Designing a minibinder for antitoxin YefM

The target is antitoxin YefM from Gammaproteobacteria.

Target sequence: MRTISYSEARQNLSATMMKAVEDHAPILITRQNGEACVLMSLEEYNSLEETAYLLRSPANARRLMDSIDSLKSGKGTEKDIIE

Starting binder sequence: SPDRLTDRELGEAFDAMKDLKEEADKNPGEEFISLRFRAKRVYGRYLALLSKWLDAEGDEERREELLDKLEESVEEYKELREEYEEALRRAAAQ

A model of the two together, with the target as the first chain:
């Protein structure tokens, strides 16, 4: 994870934001005597939030996992079996 | 096209990404912090895309668009897997 100081982030905020977006990776921002924070793109945050939403319902999570398992088993339509 | 991921490969890729996420979670070292975060991200993004692709049955244009994104995510996974394996080798050498 790329790490930068609070002072560096403050002086170069636009460039720091662009880097987080371009690299698709968070940036750790450290402070002299405070809590560190993670900077990430909105797209990355929304992706994490969407995943949490998809899985918050046990019934929906099970339905989704069953569907994915079906992909691996291959129902094998008659045409696919012909290979 | 003969290059497109099959249904089986889409499901196997999901398992591979889940495995990477779980494997990375077992490595607490500072050198693995970024890899753990990125493994969770690629897993979650792929799951969301795959969910949309499954829901788009019957919409061929939408499915093709989602398949492009799924294939990009699989390539991102492959690169991340290689980075993870290299980090494991470096950690083992210390």
């Amino acid at each position: 994870m790329r790490t930068i100081s609070y002072s560096e982030a403050r002086q170069n905020l636009s460039a720091t934001m662009m880097k987080a977006v371009e690299d698709h990776a968070p940036i750790l921002i450290t402070r002299q005597n405070g809590e560190a924070c993670v900077l990430m793109s909105l797209e990355e945050y929304n992706s994490l939030e969407e995943t949490a939403y998809l899985l918050r319902s046990p019934a929906n999570a099970r339905r989704l996992m069953d569907s994915i398992d079906s992909l691996k088993s291959g129902k094998g339509t008659e045409k696919d079996i012909i290979e | 096209s003969p290059d497109r991921l099959t249904d089986r490969e889409l499901g196997e890729a999901f398992d591979a990404m889940k495995d990477l996420k779980e494997e990375a979670d077992k490595n607490p070292g500072e050198e693995f912090i970024s890899l753990r975060f990125r493994a969770k991200r690629v897993y979650g993004r792929y799951l969301a895309l795959l969910s949309k692709w499954l829901d788009a049955e019957g919409d061929e244009e939408r499915r093709e668009e989602l398949l492009d994104k799924l294939e990009e995510s699989v390539e991102e996974y492959k690169e991340l897997r290689e980075e993870y394996e290299e980090a494991l080798r470096r950690a083992a050498a210390q």

All structures and outcomes here come from computer prediction, not from measurement.

Design 1. What does p.Leu50Ala do in the binder's second helix?

Result: It ranks worse than the starting design, which remains the running best. Leu50 rests against the target's Ile68 and Leu71, but with alanine the binder cannot be placed reliably. This greasy patch probably needs a longer nonpolar side chain.

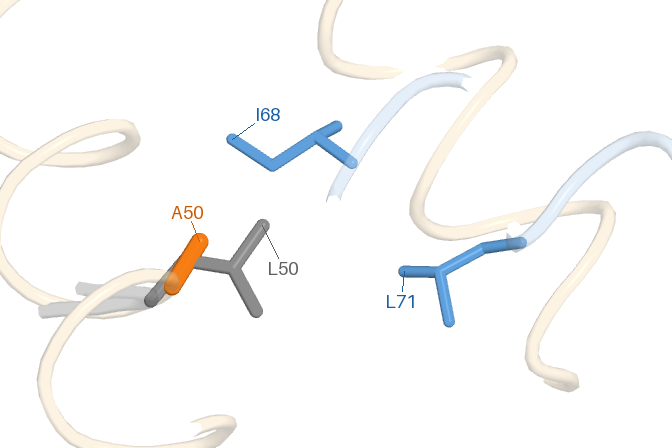
The p.Leu50Ala change by target Ile68 and Leu71, with the old side chain gray, the new one orange and target residues blue. The close-ups each come from a single predicted structure, whose polar contacts are dashed; some don't hold up in repeat predictions, and the text doesn't count them.

Design 2. How does p.Ser34Val + p.Phe37Leu fare in the second helix?

Result: The calculation favors the pair, which becomes the running best. Ser34 had no consistent partner, whereas valine meets target Arg2 and Pro26. Leu37 keeps phenylalanine's contact with Pro26 and adds target Val38 and Met40. Better nonpolar packing may outweigh binder Arg41's lost hydrogen bond to target His24, though neither change can be credited alone.

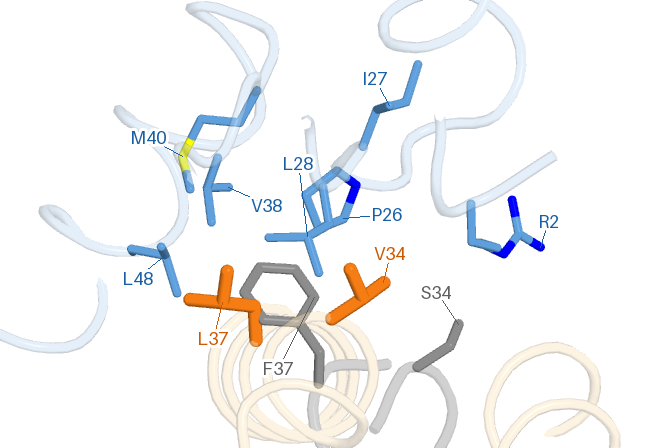
The p.Ser34Val + p.Phe37Leu changes near target Arg2, Pro26, Val38 and Met40.

Design 3. What follows from p.Ile33Val + p.Ala48Lys + p.Glu76Asp?

Result: Predicted binding is improved, and all three changes carry forward. Lys48 forms a salt bridge with target Glu50, but binder Lys52 loses its own, and binder Gly44 loses a backbone hydrogen bond to target Thr51. Position 33 still only grazes target Val38, and position 76, in the third helix, still has no regular partner. These contacts do not clearly explain the gain.

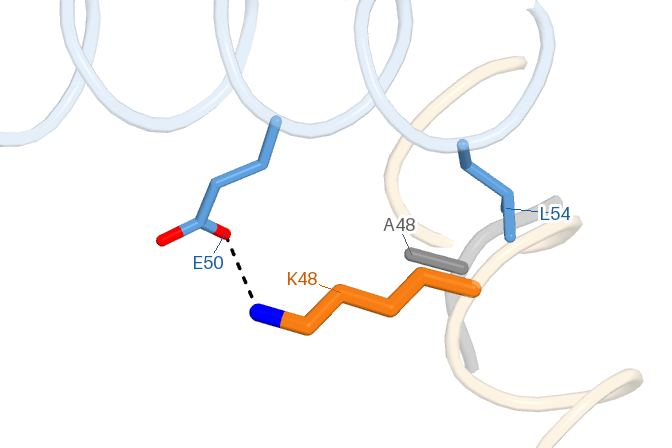
The p.Ala48Lys change beside target Glu50 and Leu54.

Design 4. How does p.Leu54Tyr play out in the second helix?

Result: It ranks far worse than the running best. The binder's Leu54 lies against target Leu71, while tyrosine contacts target Ser67 instead. The larger, hydroxyl-tipped ring seems a poor replacement for a snug leucine pairing.

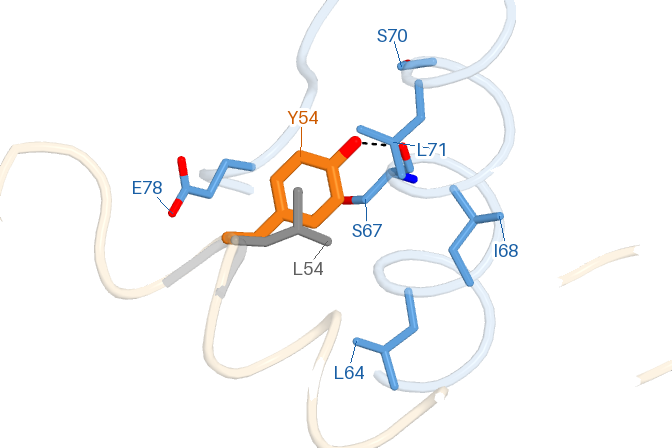
The p.Leu54Tyr change near target Ser67 and Leu71.

Design 5. What happens with p.Lys40Phe in the second helix?

Result: The predicted effect is negative. Lys40 leans on target Leu48, and phenylalanine extends that contact to target Thr51 and Ala52. However, binder Leu47 loses touch with target Met65, so the rigid ring may gain locally at the expense of packing farther along.

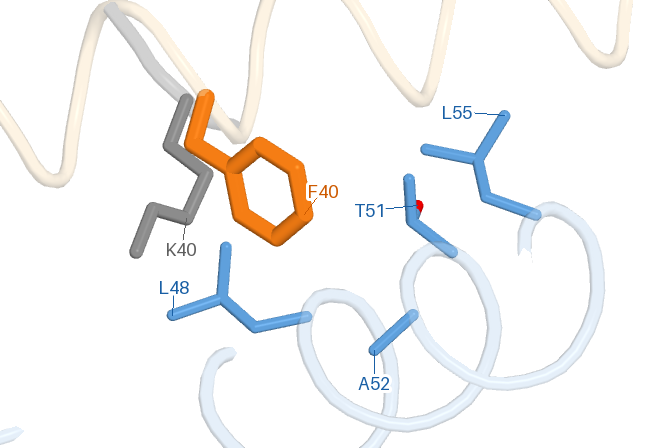
The p.Lys40Phe change beside target Leu48, Thr51 and Ala52.

Design 6. What does p.Arg8Glu do in the first helix?

Result: Predicted binding is essentially unchanged, and the running best stays. Arg8 lies against target Lys72 and hydrogen-bonds to its backbone, whereas glutamate only brushes target Leu71 and Lys72. That hydrogen bond appears dispensable.

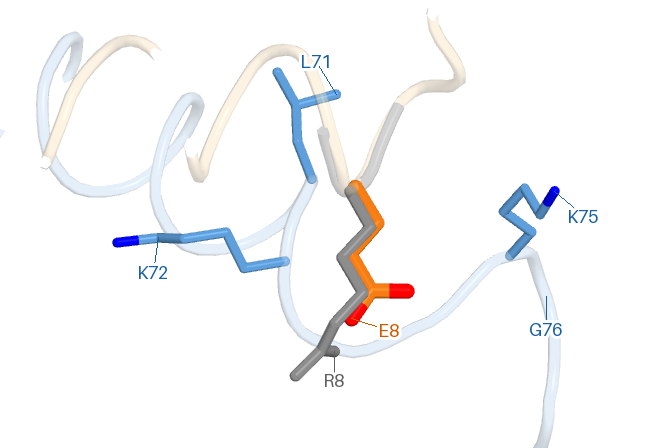
The p.Arg8Glu change near target Leu71 and Lys72.

Design 7. How does p.Val34Asp compare?

Result: The calculation strongly disfavors it. Val34 sits against target Pro26, but aspartate meets target Met1 instead. The binder settles differently, and its Glu30 and Leu37 lose target Leu28 and Met40, respectively. A charged group that prefers water probably suits the nonpolar proline ring poorly.

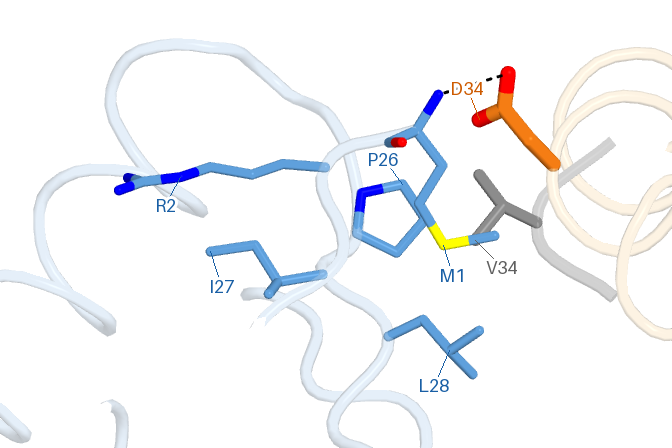
The p.Val34Asp change near target Met1, Pro26 and Leu28.

Design 8. What comes of p.Glu31Asp + p.Arg38Leu in the second helix?

Result: The pair ranks about level with the running best and is not kept. Position 31 loses a faint contact with target Met1. Leu38 covers target Ala25 and Pro26 as arginine did, suggesting that either hydrocarbon chain can serve here.

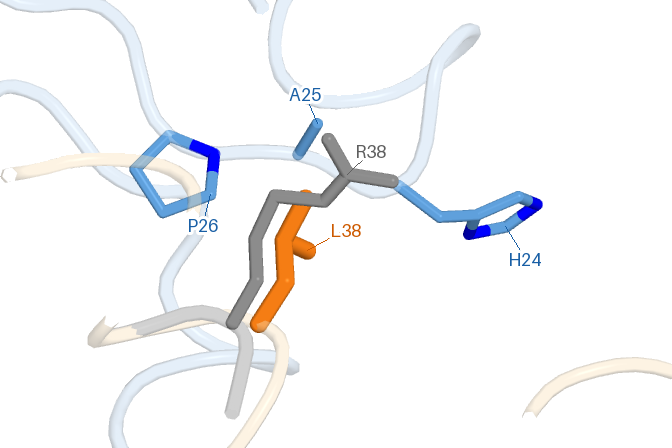
The p.Arg38Leu change beside target Ala25 and Pro26.

Design 9. What is the effect of p.Leu10Pro + p.Arg41Phe + p.Leu50Asn?

Result: This design underperforms by a wide margin in silico. Before, Leu10 skimmed target Leu71, Arg41 lay against target Glu44, and Leu50 covered target Ile68 and Leu71. Now no dependable binding arrangement emerges. Proline can disrupt the first helix, phenylalanine removes a positive charge beside an acid, and asparagine brings polarity to a greasy patch. Any could contribute, and the last echoes design 1.

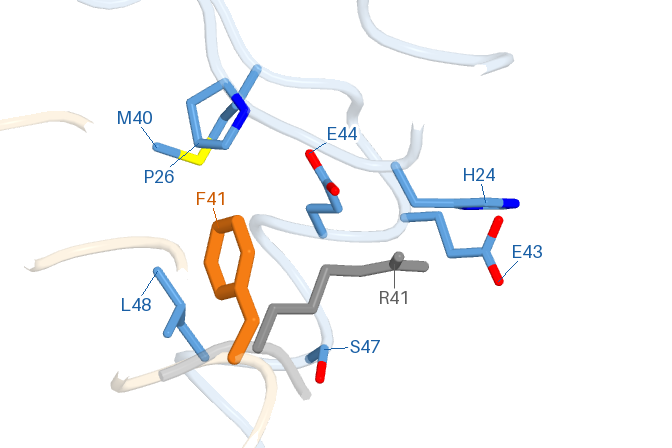
The p.Arg41Phe change near target His24, Glu44 and Leu48.

Design 10. What happens when p.Lys48Ala restores the starting residue?

Result: The predicted effect is neutral, so Lys48 stays for now. Alanine gives up the salt bridge and only grazes target Glu50 and Leu54. Binder Lys52 resumes its bridge to Glu50, and binder Gly44 its hydrogen bond to target Thr51. This apparent trade suggests that lysine was not the main source of design 3's gain.

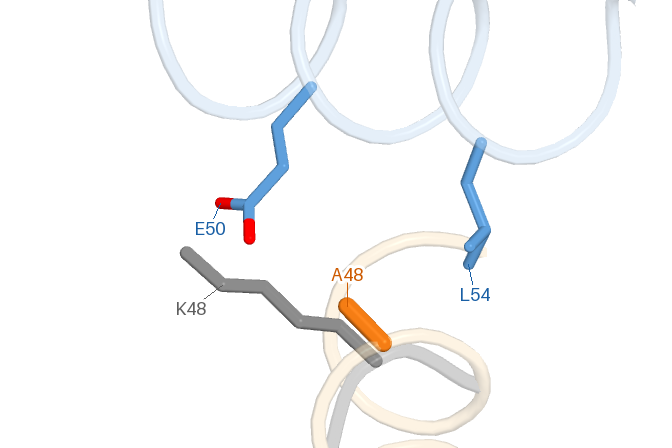
The p.Lys48Ala change beside target Glu50 and Leu54.

Design 11. How does p.Lys48Val fare at the same position?

Result: It outperforms the running best in silico and takes its place. In place of lysine's salt bridge, valine nestles against target Glu50, Thr51 and Leu54. The bonds made by binder Gly44 and Lys52 return, and binder Ser51 meets target Leu54. Alanine also restored those bonds, so valine's advantage probably lies in its fuller packing.

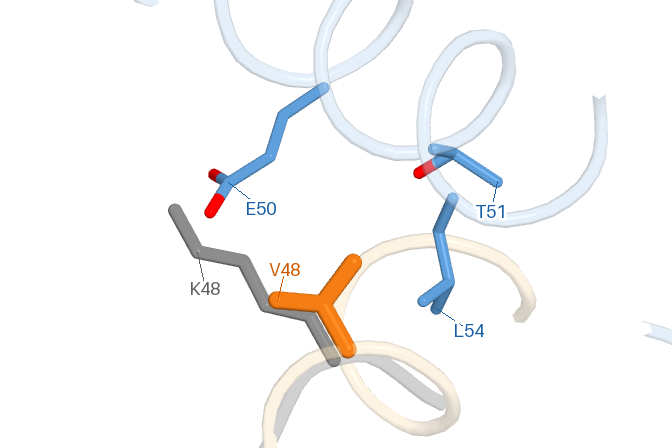
The p.Lys48Val change among target Glu50, Thr51 and Leu54.

Design 12. What does p.Phe14Val do in the first helix?

Result: The calculation shows no clear preference, and Phe14 is retained. Phenylalanine spans target Met65 and Ile68, while valine reaches only Ile68. Binder Arg41 gains contact with target Ser47 and Leu48, which may compensate. The aromatic ring does not seem essential.

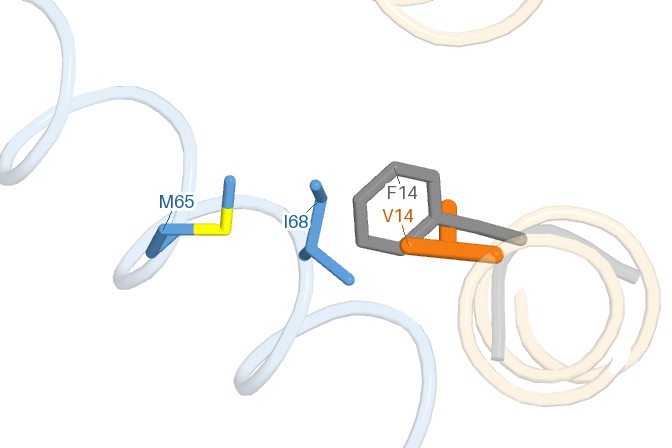
The p.Phe14Val change near target Met65 and Ile68.

Design 13. What follows from p.Val34Asp + p.Val48Ser?

Result: Predicted binding is greatly reduced. Asp34 again trades target Pro26 for Met1. Ser48 touches and hydrogen-bonds to target Glu50 but lacks valine's contacts with target Thr51 and Leu54. Asp34 alone was very costly in design 7, so it could account for this loss, leaving serine's share unknown.

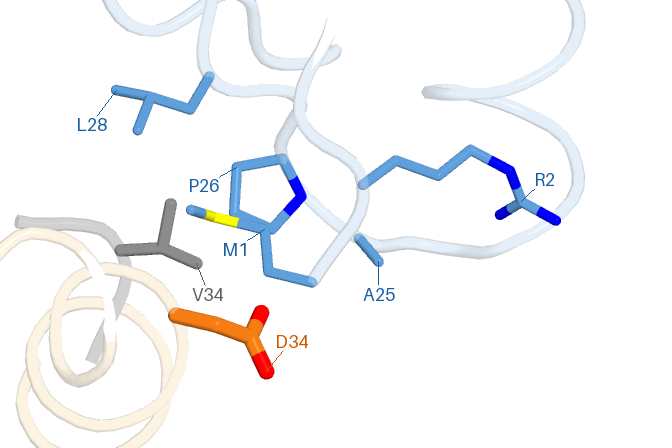
The p.Val34Asp change near target Met1, Ala25 and Pro26.

Design 14. How does p.Gly11Phe play out in the first helix?

Result: It ranks far worse. Gly11 lightly touches target Ile68, Leu71 and Lys72, and phenylalanine presses against them. Meanwhile, binder Asp7 and Leu50 both lose target Leu71. The ring probably acts as a wedge where glycine lets the helices approach closely.

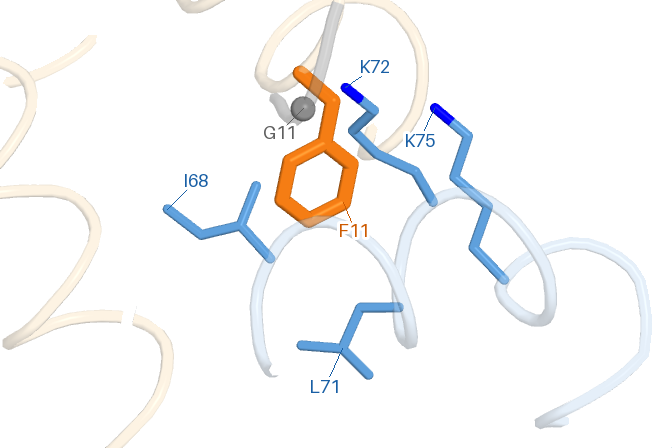
The p.Gly11Phe change beside target Ile68, Leu71 and Lys72.

Design 15. What comes of p.Gly11Ile + p.Arg45His?

Result: The pair is disfavored by the calculation. Ile11 fills the space by target Ile68, Leu71 and Lys72, and binder Asp7 and Leu50 again lose Leu71. His45, like arginine, only skims target Ser47 and Thr51. Crowding at position 11 is the likelier cause, although the changes are not separated.

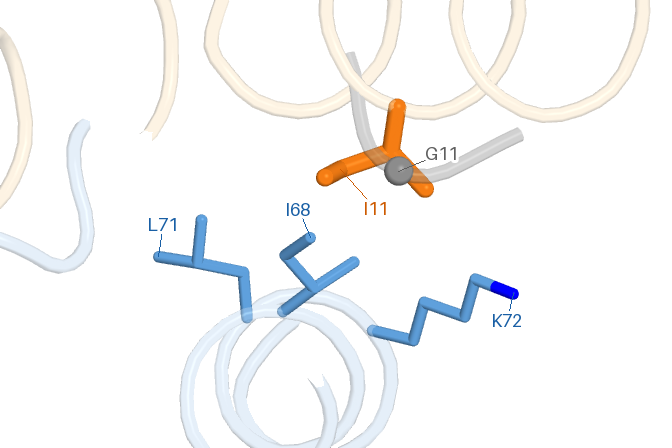
The p.Gly11Ile change beside target Ile68, Leu71 and Lys72.

Design 16. What does p.Leu47Phe do in the second helix?

Result: The predicted effect is strongly negative. Leu47 fits among target Leu54, Leu55, Leu64 and Met65. Phenylalanine keeps only Leu55 and Leu64, and binder Ser51 also loses target Leu54. Both side chains are hydrophobic, so the flat ring's size and shape are the probable problem.

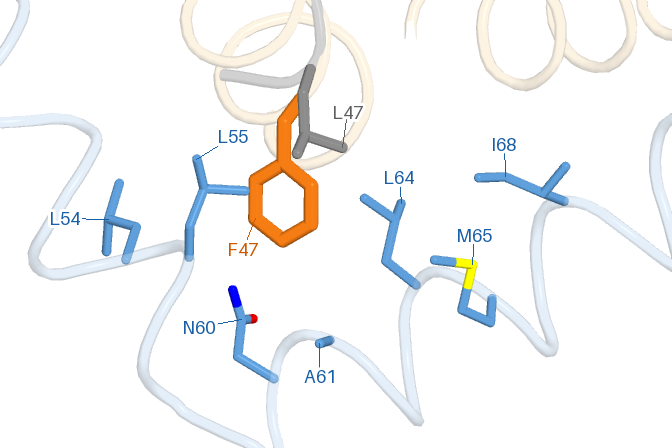
The p.Leu47Phe change among target Leu54, Leu55, Leu64 and Met65.

The overall best is design 11, carrying p.Ile33Val + p.Ser34Val + p.Phe37Leu + p.Ala48Val + p.Glu76Asp relative to the start. It ranks far better than the starting design, and its interface is predicted with confidence.

Final binder sequence: SPDRLTDRELGEAFDAMKDLKEEADKNPGEEFVVLRLRAKRVYGRYLVLLSKWLDAEGDEERREELLDKLEESVEDYKELREEYEEALRRAAAQ

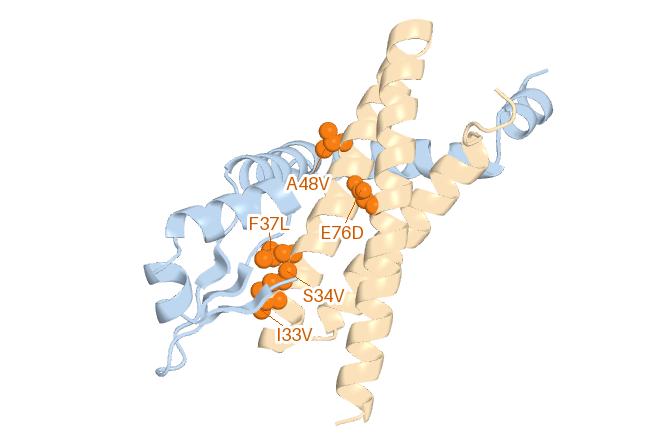
The whole final complex, with the target pale blue, the binder pale orange and side chains that differ from the start as orange spheres.

Against this target, the predictions favor well-fitted aliphatic side chains along the binder's second helix. They favor Leu47 among target Leu54, Leu55, Leu64 and Met65, Leu50 against target Ile68 and Leu71, and binder Leu54 against Leu71. Valine at 48 suits the surface around target Thr51 and leaves binder Lys52 free to pair with target Glu50. Val34 and Leu37, favored as a pair, cover target Pro26 and the nearby Val38 and Met40. In the first helix, glycine is preferred at 11, apparently leaving room for the target's Leu71.

Binder positions 8, 14, 31 and 38 tolerate the alternatives tried. The predictions argue against aspartate at 34, a short side chain at 50, and aromatic rings at 11, 40, 47 or 54, where a new local contact can cost existing ones.